User: The target is a TNase-like domain-containing protein from Actinomycetota.

Target sequence: MARRLVGLLLLLASCSAHQVQLTVQAPATFSSEPGGYEDVTVIRVIDGDTVEVRIEAVTPGPGAGFGEVGEEHRVRLIGIDTPETVKPASPVECFGKEASAAAEALLGGQQVRLVKDVEEVDGFERLLRYVYIGDELANARLVANGYAHAYTYPPNVRHSQLFVQLEHDARVGNRGLWSADTCNGED

Starting minibinder: DRDDDDDYDRDRRRKLTPRDKERIKKYYREVNKGSGKSDAEADREVDEAFARGGTVRDAMRMINRKLQ

Co-folded model of the target and the binder:
């Protein structure tokens, strides 16, 4: 009795998965911030615009919040809006999983700097922050590569015109969610 | 009675409030300074976006398009 398990040859790897594309760099704007920041470790990426962090150090100044060393916080990335991935009783929006994968590739397990704008937290007690990898604004990099819309909500608007321009550039360049092959800007 | 798994995205998909409109109008007047657009014209554009958009997200997407 001959069994031909190899004949089944599960070469069903023909489904294309989205490859994270983060090749467009954002402006290096850290030196333009008003001073003060939090050094954190990204413990978990929750979705494309939300991470969980642990505070490792605080440099005082306008850009530092009230969180203390050792505290763990959820962080909402200011100025951007990624497609929904984990909303109860709602379908996953187009490119939501791809945006989460891009944020994971960019931020997962990294040490980064947090800079606040005007408000410390949102109505859900998430820290409202700009996130920096070195001098580069990660919030902007997600917009520039088509993983997020610009999302302007006063008073936290220090980089909003940059995000609006980067969204325009991503759209005319057909990047990420803006491509006809993905979402055509419809999420 | 909503649990914690809704808290990360509700703020941008909520319904617009008069406070939302006032914050957005102040912002939109400021970014249009020097453009030749009067405060009244800027305010009308915000009012139009609020009339068409059902949420903060929808209204701000329309406002951002006008800035592009």

Reply: All structures and outcomes here are computed, and none has been checked by experiment.

User: What happens with R12D, K21R, K33R and M62F in the binder?

Reply: R12, in the first helix, forms salt bridges with target D49 and D81; the others make no lasting contact. Predicted affinity is much lower. D12 hydrogen-bonds to target Y151 but puts negative charge beside D81. Repulsion is a likely cause, though the mutations are not separated.

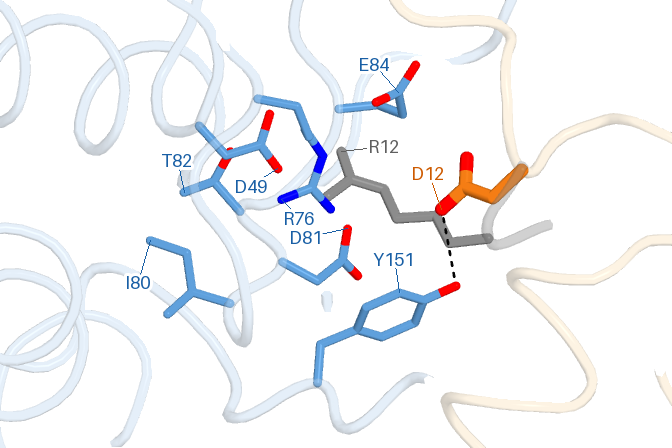
R12D near target D49, D81 and Y151, with the old side chain gray, the new one orange and target residues blue. These views use one predicted model apiece and draw its polar contacts as dashes; the discussion ignores those that don't recur across predictions.

User: Next, Y8K on the starting design?

Reply: Y8, in the first helix, rests against target V86. The calculation favors the mutation, making this the best design so far. The binder shifts, and K8 touches target D47 as well as V86. Positive charge probably suits this acidic neighborhood.

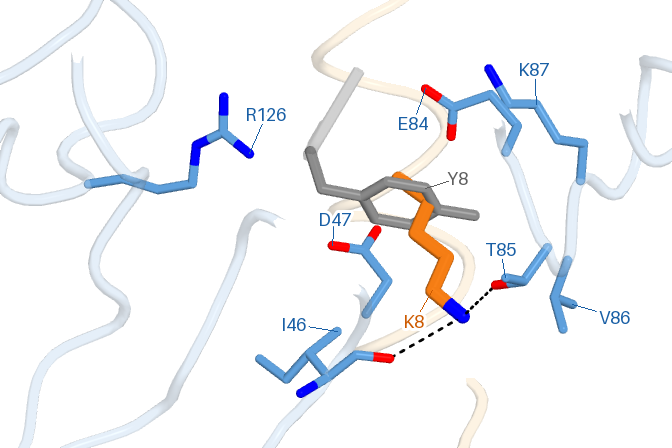
Y8K with target D47 and V86.

User: And adding D6T?

Reply: D6 sits in the opening loop without a stable target contact. Predicted affinity is essentially unchanged. T6 finds no partner either, and is not kept.

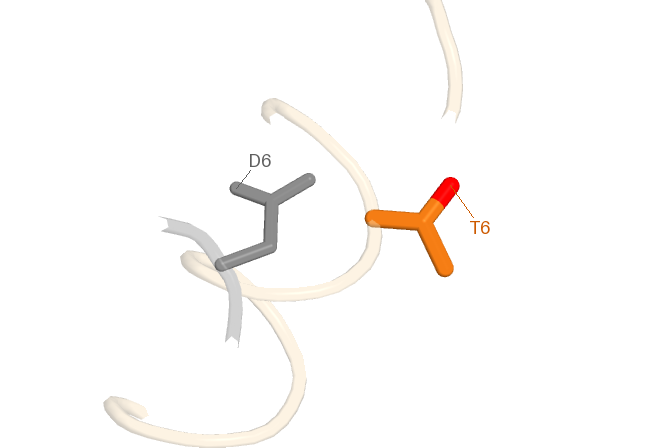
D6T, with the old binder overlaid on the new pose and no target residue close enough to draw.

User: What about N64L?

Reply: N64, in the last helix, touches target Y151 and hydrogen-bonds to the backbone of T152. The variant scores level with the best design so far and is set aside. In a shifted pose, leucine meets target A150, Y151, T152 and V164, so added packing may offset the lost hydrogen bond.

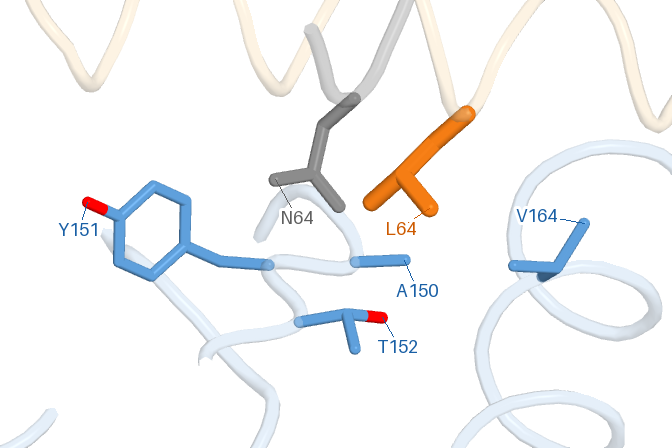
N64L among target A150, Y151, T152 and V164.

User: How does R61N fare?

Reply: R61, also in the last helix, pairs with target D81, E93 and D187 and lies against Y151. Predicted affinity is lower, so arginine stays. Asparagine retains only Y151, apparently being too short and lacking the charge to engage the acids.

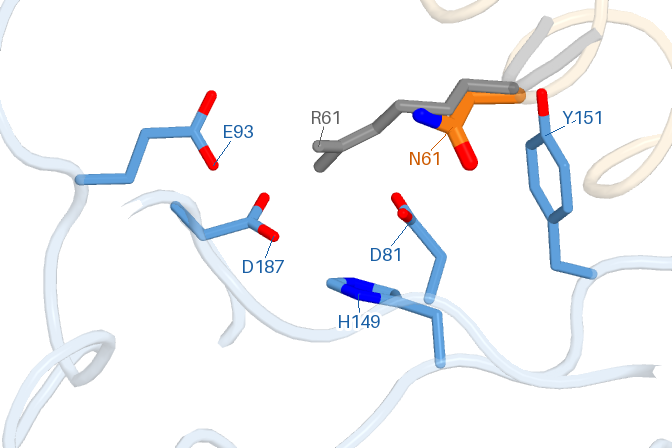
R61N with target D81, E93, Y151 and D187.

User: Suppose the next round combines D6T, D9E, D11E and Y27W.

Reply: D6 and D9 have no regular partners. D11 pairs with target R76 and R126 but sits near the acids D49 and D122. Y27, in the second helix, touches target T152, P154 and V157. The combination scores above the Y8K design, and all four mutations carry forward.

E9 reaches target A89, while E11 keeps R126, meets F124 and no longer crowds the acids. W27 covers target T152 and P154. Longer side chains may improve packing and ease repulsion, but no mutation can claim the credit, and D6T alone was neutral.

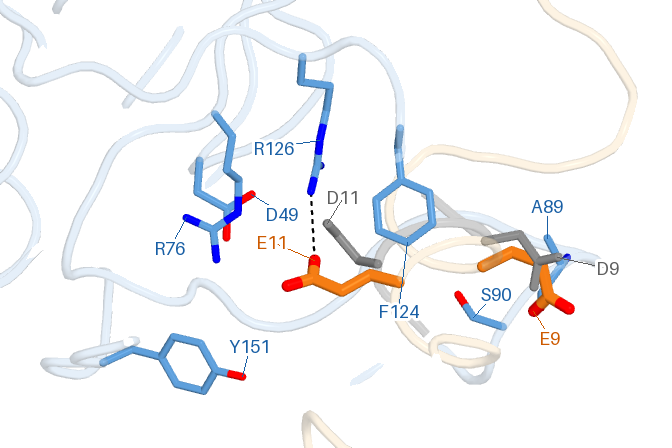
D11E and D9E with target A89, F124 and R126.

User: What do R10F, R23A, M60Y and L67F do?

Reply: On the target, R10 touches F124, R23 pairs with E119, M60 lies against Y151 and Y153, and L67 meets V164. The calculation strongly disfavors this set and yields no reliable binding arrangement. Losing a salt bridge while adding bulky rings could be responsible, but there are no dependable contacts to confirm it.

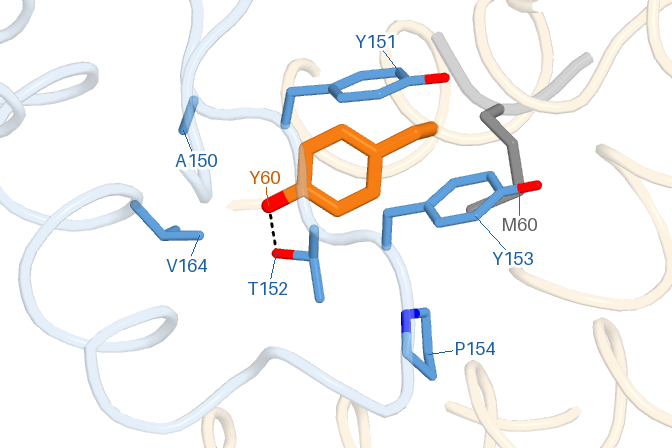
M60Y with target Y151, T152 and Y153.

User: And R10Q alone?

Reply: R10 leans on target F124. Predicted affinity holds steady, and the mutation is not adopted. Glutamine makes the same contact, suggesting that it does not depend on charge.

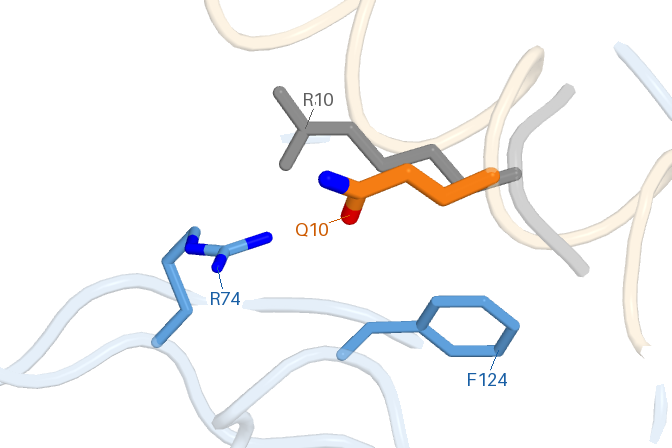
R10Q with target R74 and F124.

User: How about R2H, E9D, R61F and N64Q?

Reply: R2 has no lasting partner. On the target, E9 touches A89, R61 pairs with D81 and D187, and N64 bonds to the T152 backbone. This variant scores below the best design so far.

Q64 adds hydrogen bonds around target A150 and T152, while D9 pairs with K87 but approaches the acidic E84. F61 rests on target H149 and Y151 without salt bridges. That loss echoes R61N and may outweigh the gains.

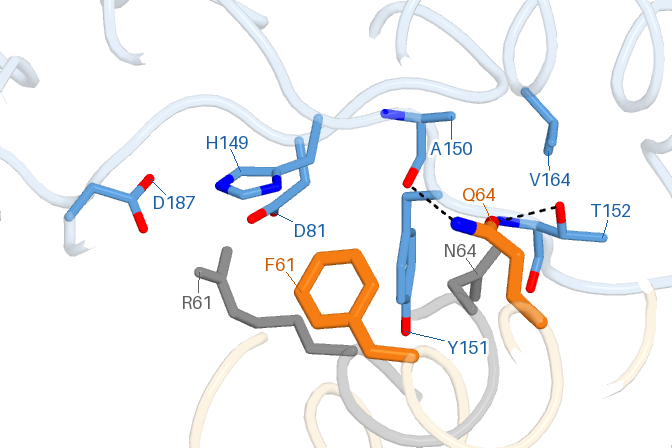
N64Q and R61F with target D81, H149, A150, Y151 and T152.

User: What follows from D7E, E9Y, R12Y and I24A?

Reply: D7 pairs with target R74, E9 and R12 contact the target loop around A89, and I24 touches target P154. Predicted affinity is far lower. The binder moves: E7 loses its partner, Y9 meets target E84 and V86, and Y12 and A24 only graze F124 and P154, respectively. Several supports seem to weaken together.

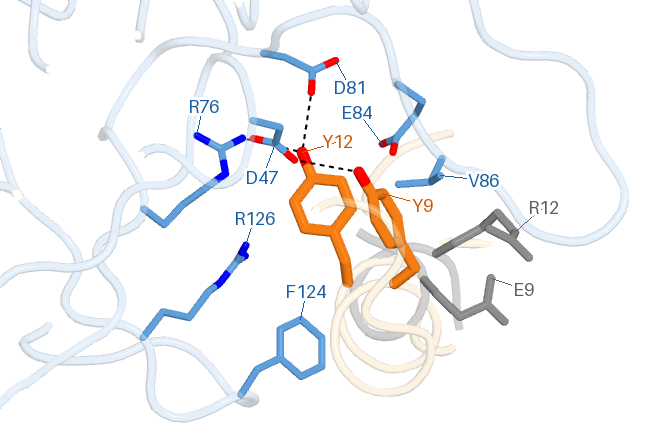
R12Y and E9Y near target E84, V86 and F124, with the old binder overlaid on the new pose.

User: What does D7E do by itself?

Reply: D7 forms a salt bridge with target R74. The calculation has no clear preference, so aspartate stays. Glutamate preserves the bridge, and this mutation alone does not explain the previous round's drop.

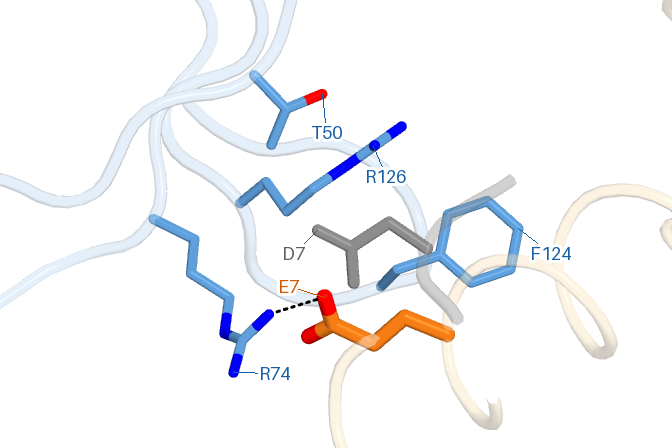
D7E with target R74.

User: And M60T?

Reply: M60, in the last helix, spans target Y151 and Y153. The mutation is disfavored by the calculation. Threonine reaches only Y151, suggesting that methionine's flexible length is useful for covering both rings.

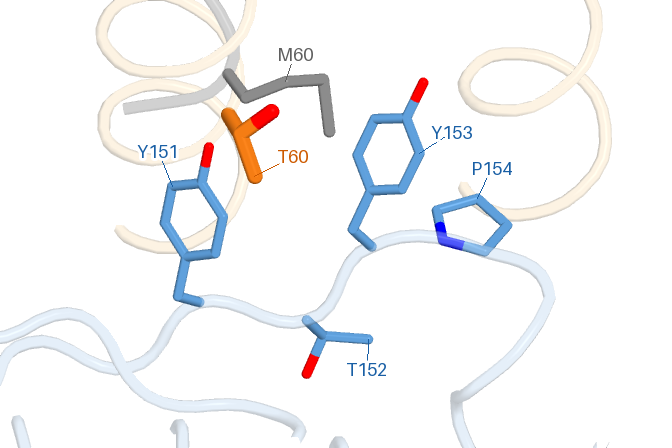
M60T with target Y151 and Y153.

User: Consider R2Q, K8R, N64S and Q68E.

Reply: R2 lacks a regular contact, K8 now pairs with target D49, and N64 touches target Y151 and T152. The terminal Q68 hydrogen-bonds to target R171 and the backbone of V164 and H168. Predicted affinity is lower with these mutations.

R8 switches to target D47, and S64 keeps the T152 bond but loses Y151. E68 gains a salt bridge with target R171 while approaching the negative E167. Lost packing or repulsion may contribute; neither is isolated.

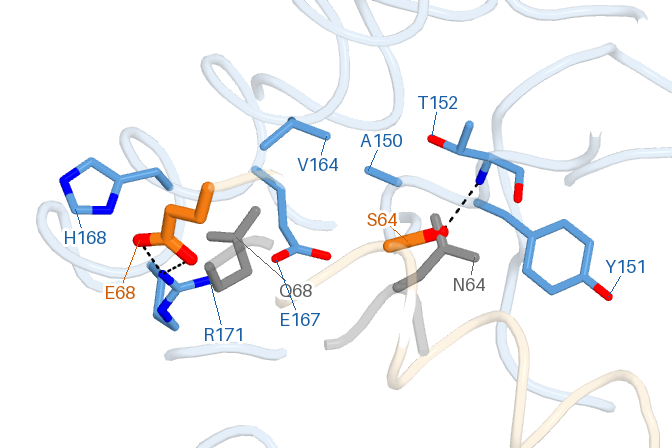
Q68E and N64S with target Y151, T152, E167 and R171.

User: What about E11A, D20Y, V56A and R61E?

Reply: E11 pairs with target R126, D20 brushes target Y153, V56 rests on that same ring, and R61 engages target D81 and D187. The variant scores far below the best design so far, with no trustworthy placement on the target. Reversing the charge at binder position 61 is a plausible cause, alongside the trimming of E11 and V56.

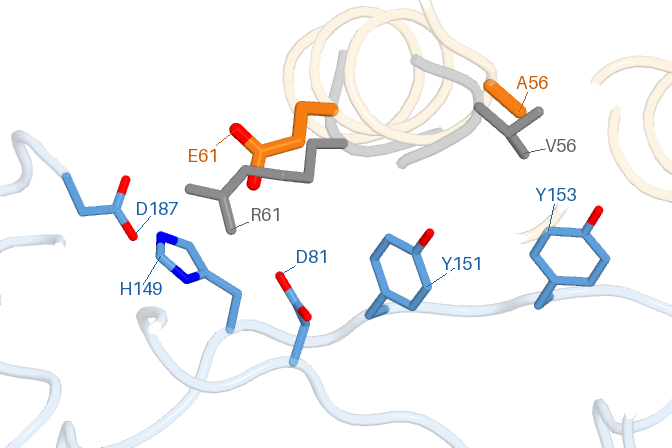
R61E and V56A near target D81, Y153 and D187, with the variant overlaid on the earlier design's pose.

User: Does D1E change anything?

Reply: D1, at the binder's tip, pairs with target R44. Predicted affinity is about the same, and D1 remains. E1 only skims R44, so that bridge probably contributes little, or a new one between binder D4 and target R74 compensates.

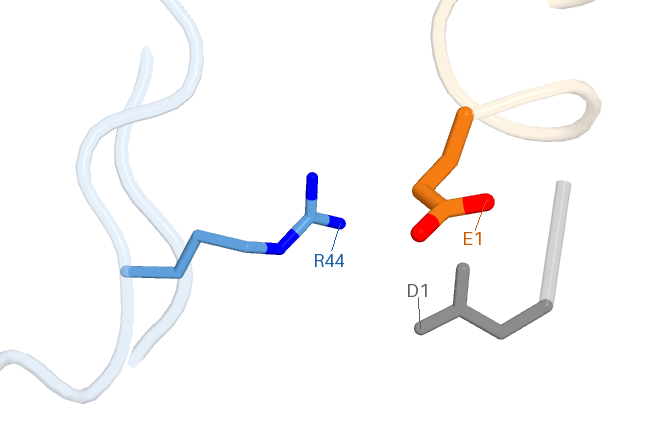
D1E near target R44, with the old binder overlaid on the new pose.

User: How do T6Y, E9F, R12L and Q68T fare?

Reply: T6 has no stable partner, E9 touches target A89, R12 bonds to that residue's backbone, and Q68 bonds around target H168 and R171. The calculation disfavors the set. Neither new aromatic ring finds a lasting contact, L12 meets target K87, and T68 merely rests against target V164 and H168. The lost hydrogen bonds may explain the decline.

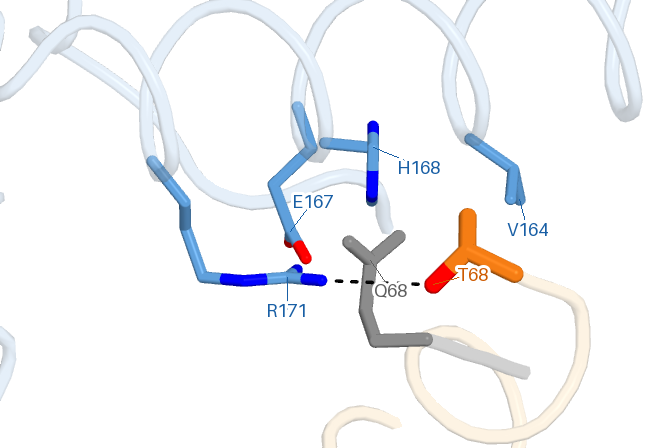
Q68T with target V164, H168 and R171.

User: And R10Y, L16N, D20L and R57L?

Reply: R10 touches target F124, while L16 and D20 graze target Y153. R57, in the last helix, forms salt bridges with target D81, E84 and E93. Predicted affinity is much lower, and no dependable pose emerges. Placing leucine among those acids is the leading suspect, though it is never tested alone.

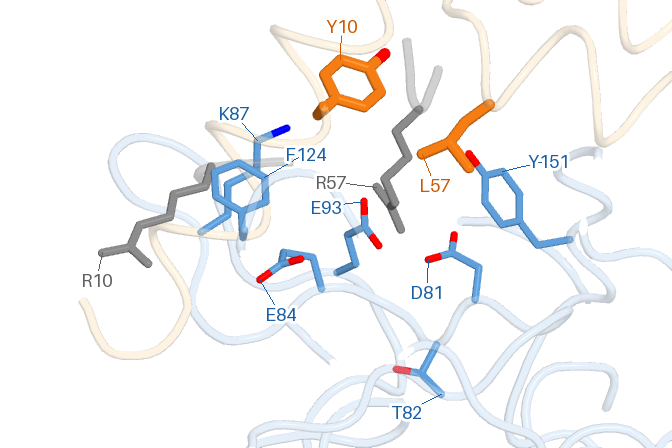
R57L and R10Y with target D81, E84, E93 and F124.

User: Which design comes out best overall?

Reply: The design from round six, carrying D6T, Y8K, D9E, D11E and Y27W. It scores far above the start, and its interface is predicted with confidence.

Final sequence: DRDDDTDKERERRRKLTPRDKERIKKWYREVNKGSGKSDAEADREVDEAFARGGTVRDAMRMINRKLQ

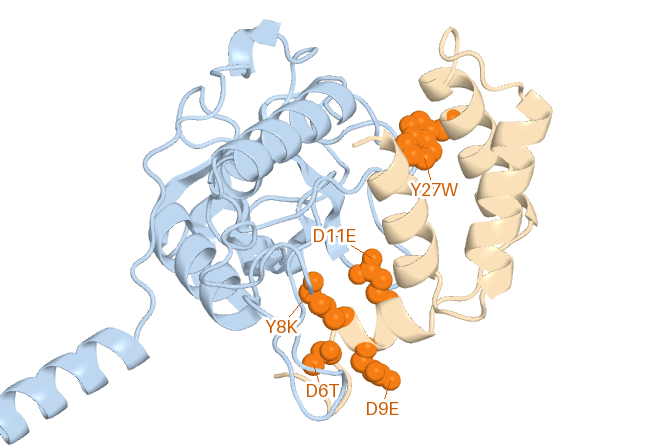
The final complex, with the target pale blue, the binder pale orange and side chains that differ from the start as orange spheres.

User: So what does this target want from a binder?

Reply: The predictions favor long, positive side chains at binder positions 57 and 61, facing target D81, E84, E93 and D187, and a flexible hydrophobic residue at 60 across target Y151 and Y153. Single mutations support R61 and M60, as well as lysine at 8 near target D47 and D49.

With less direct evidence, they favor acids at binder positions 7 and 11 for target R74 and R126, hydrogen bonding from R12 and Q68, and packing from I24 and W27 on target P154. Binder positions 1, 6, 7, 10 and 64 tolerate the substitutions tried singly.

The calculations argue against removing the positive charges that face the acidic patch, placing acids beside target D81, or shortening the side chain that spans the tyrosines.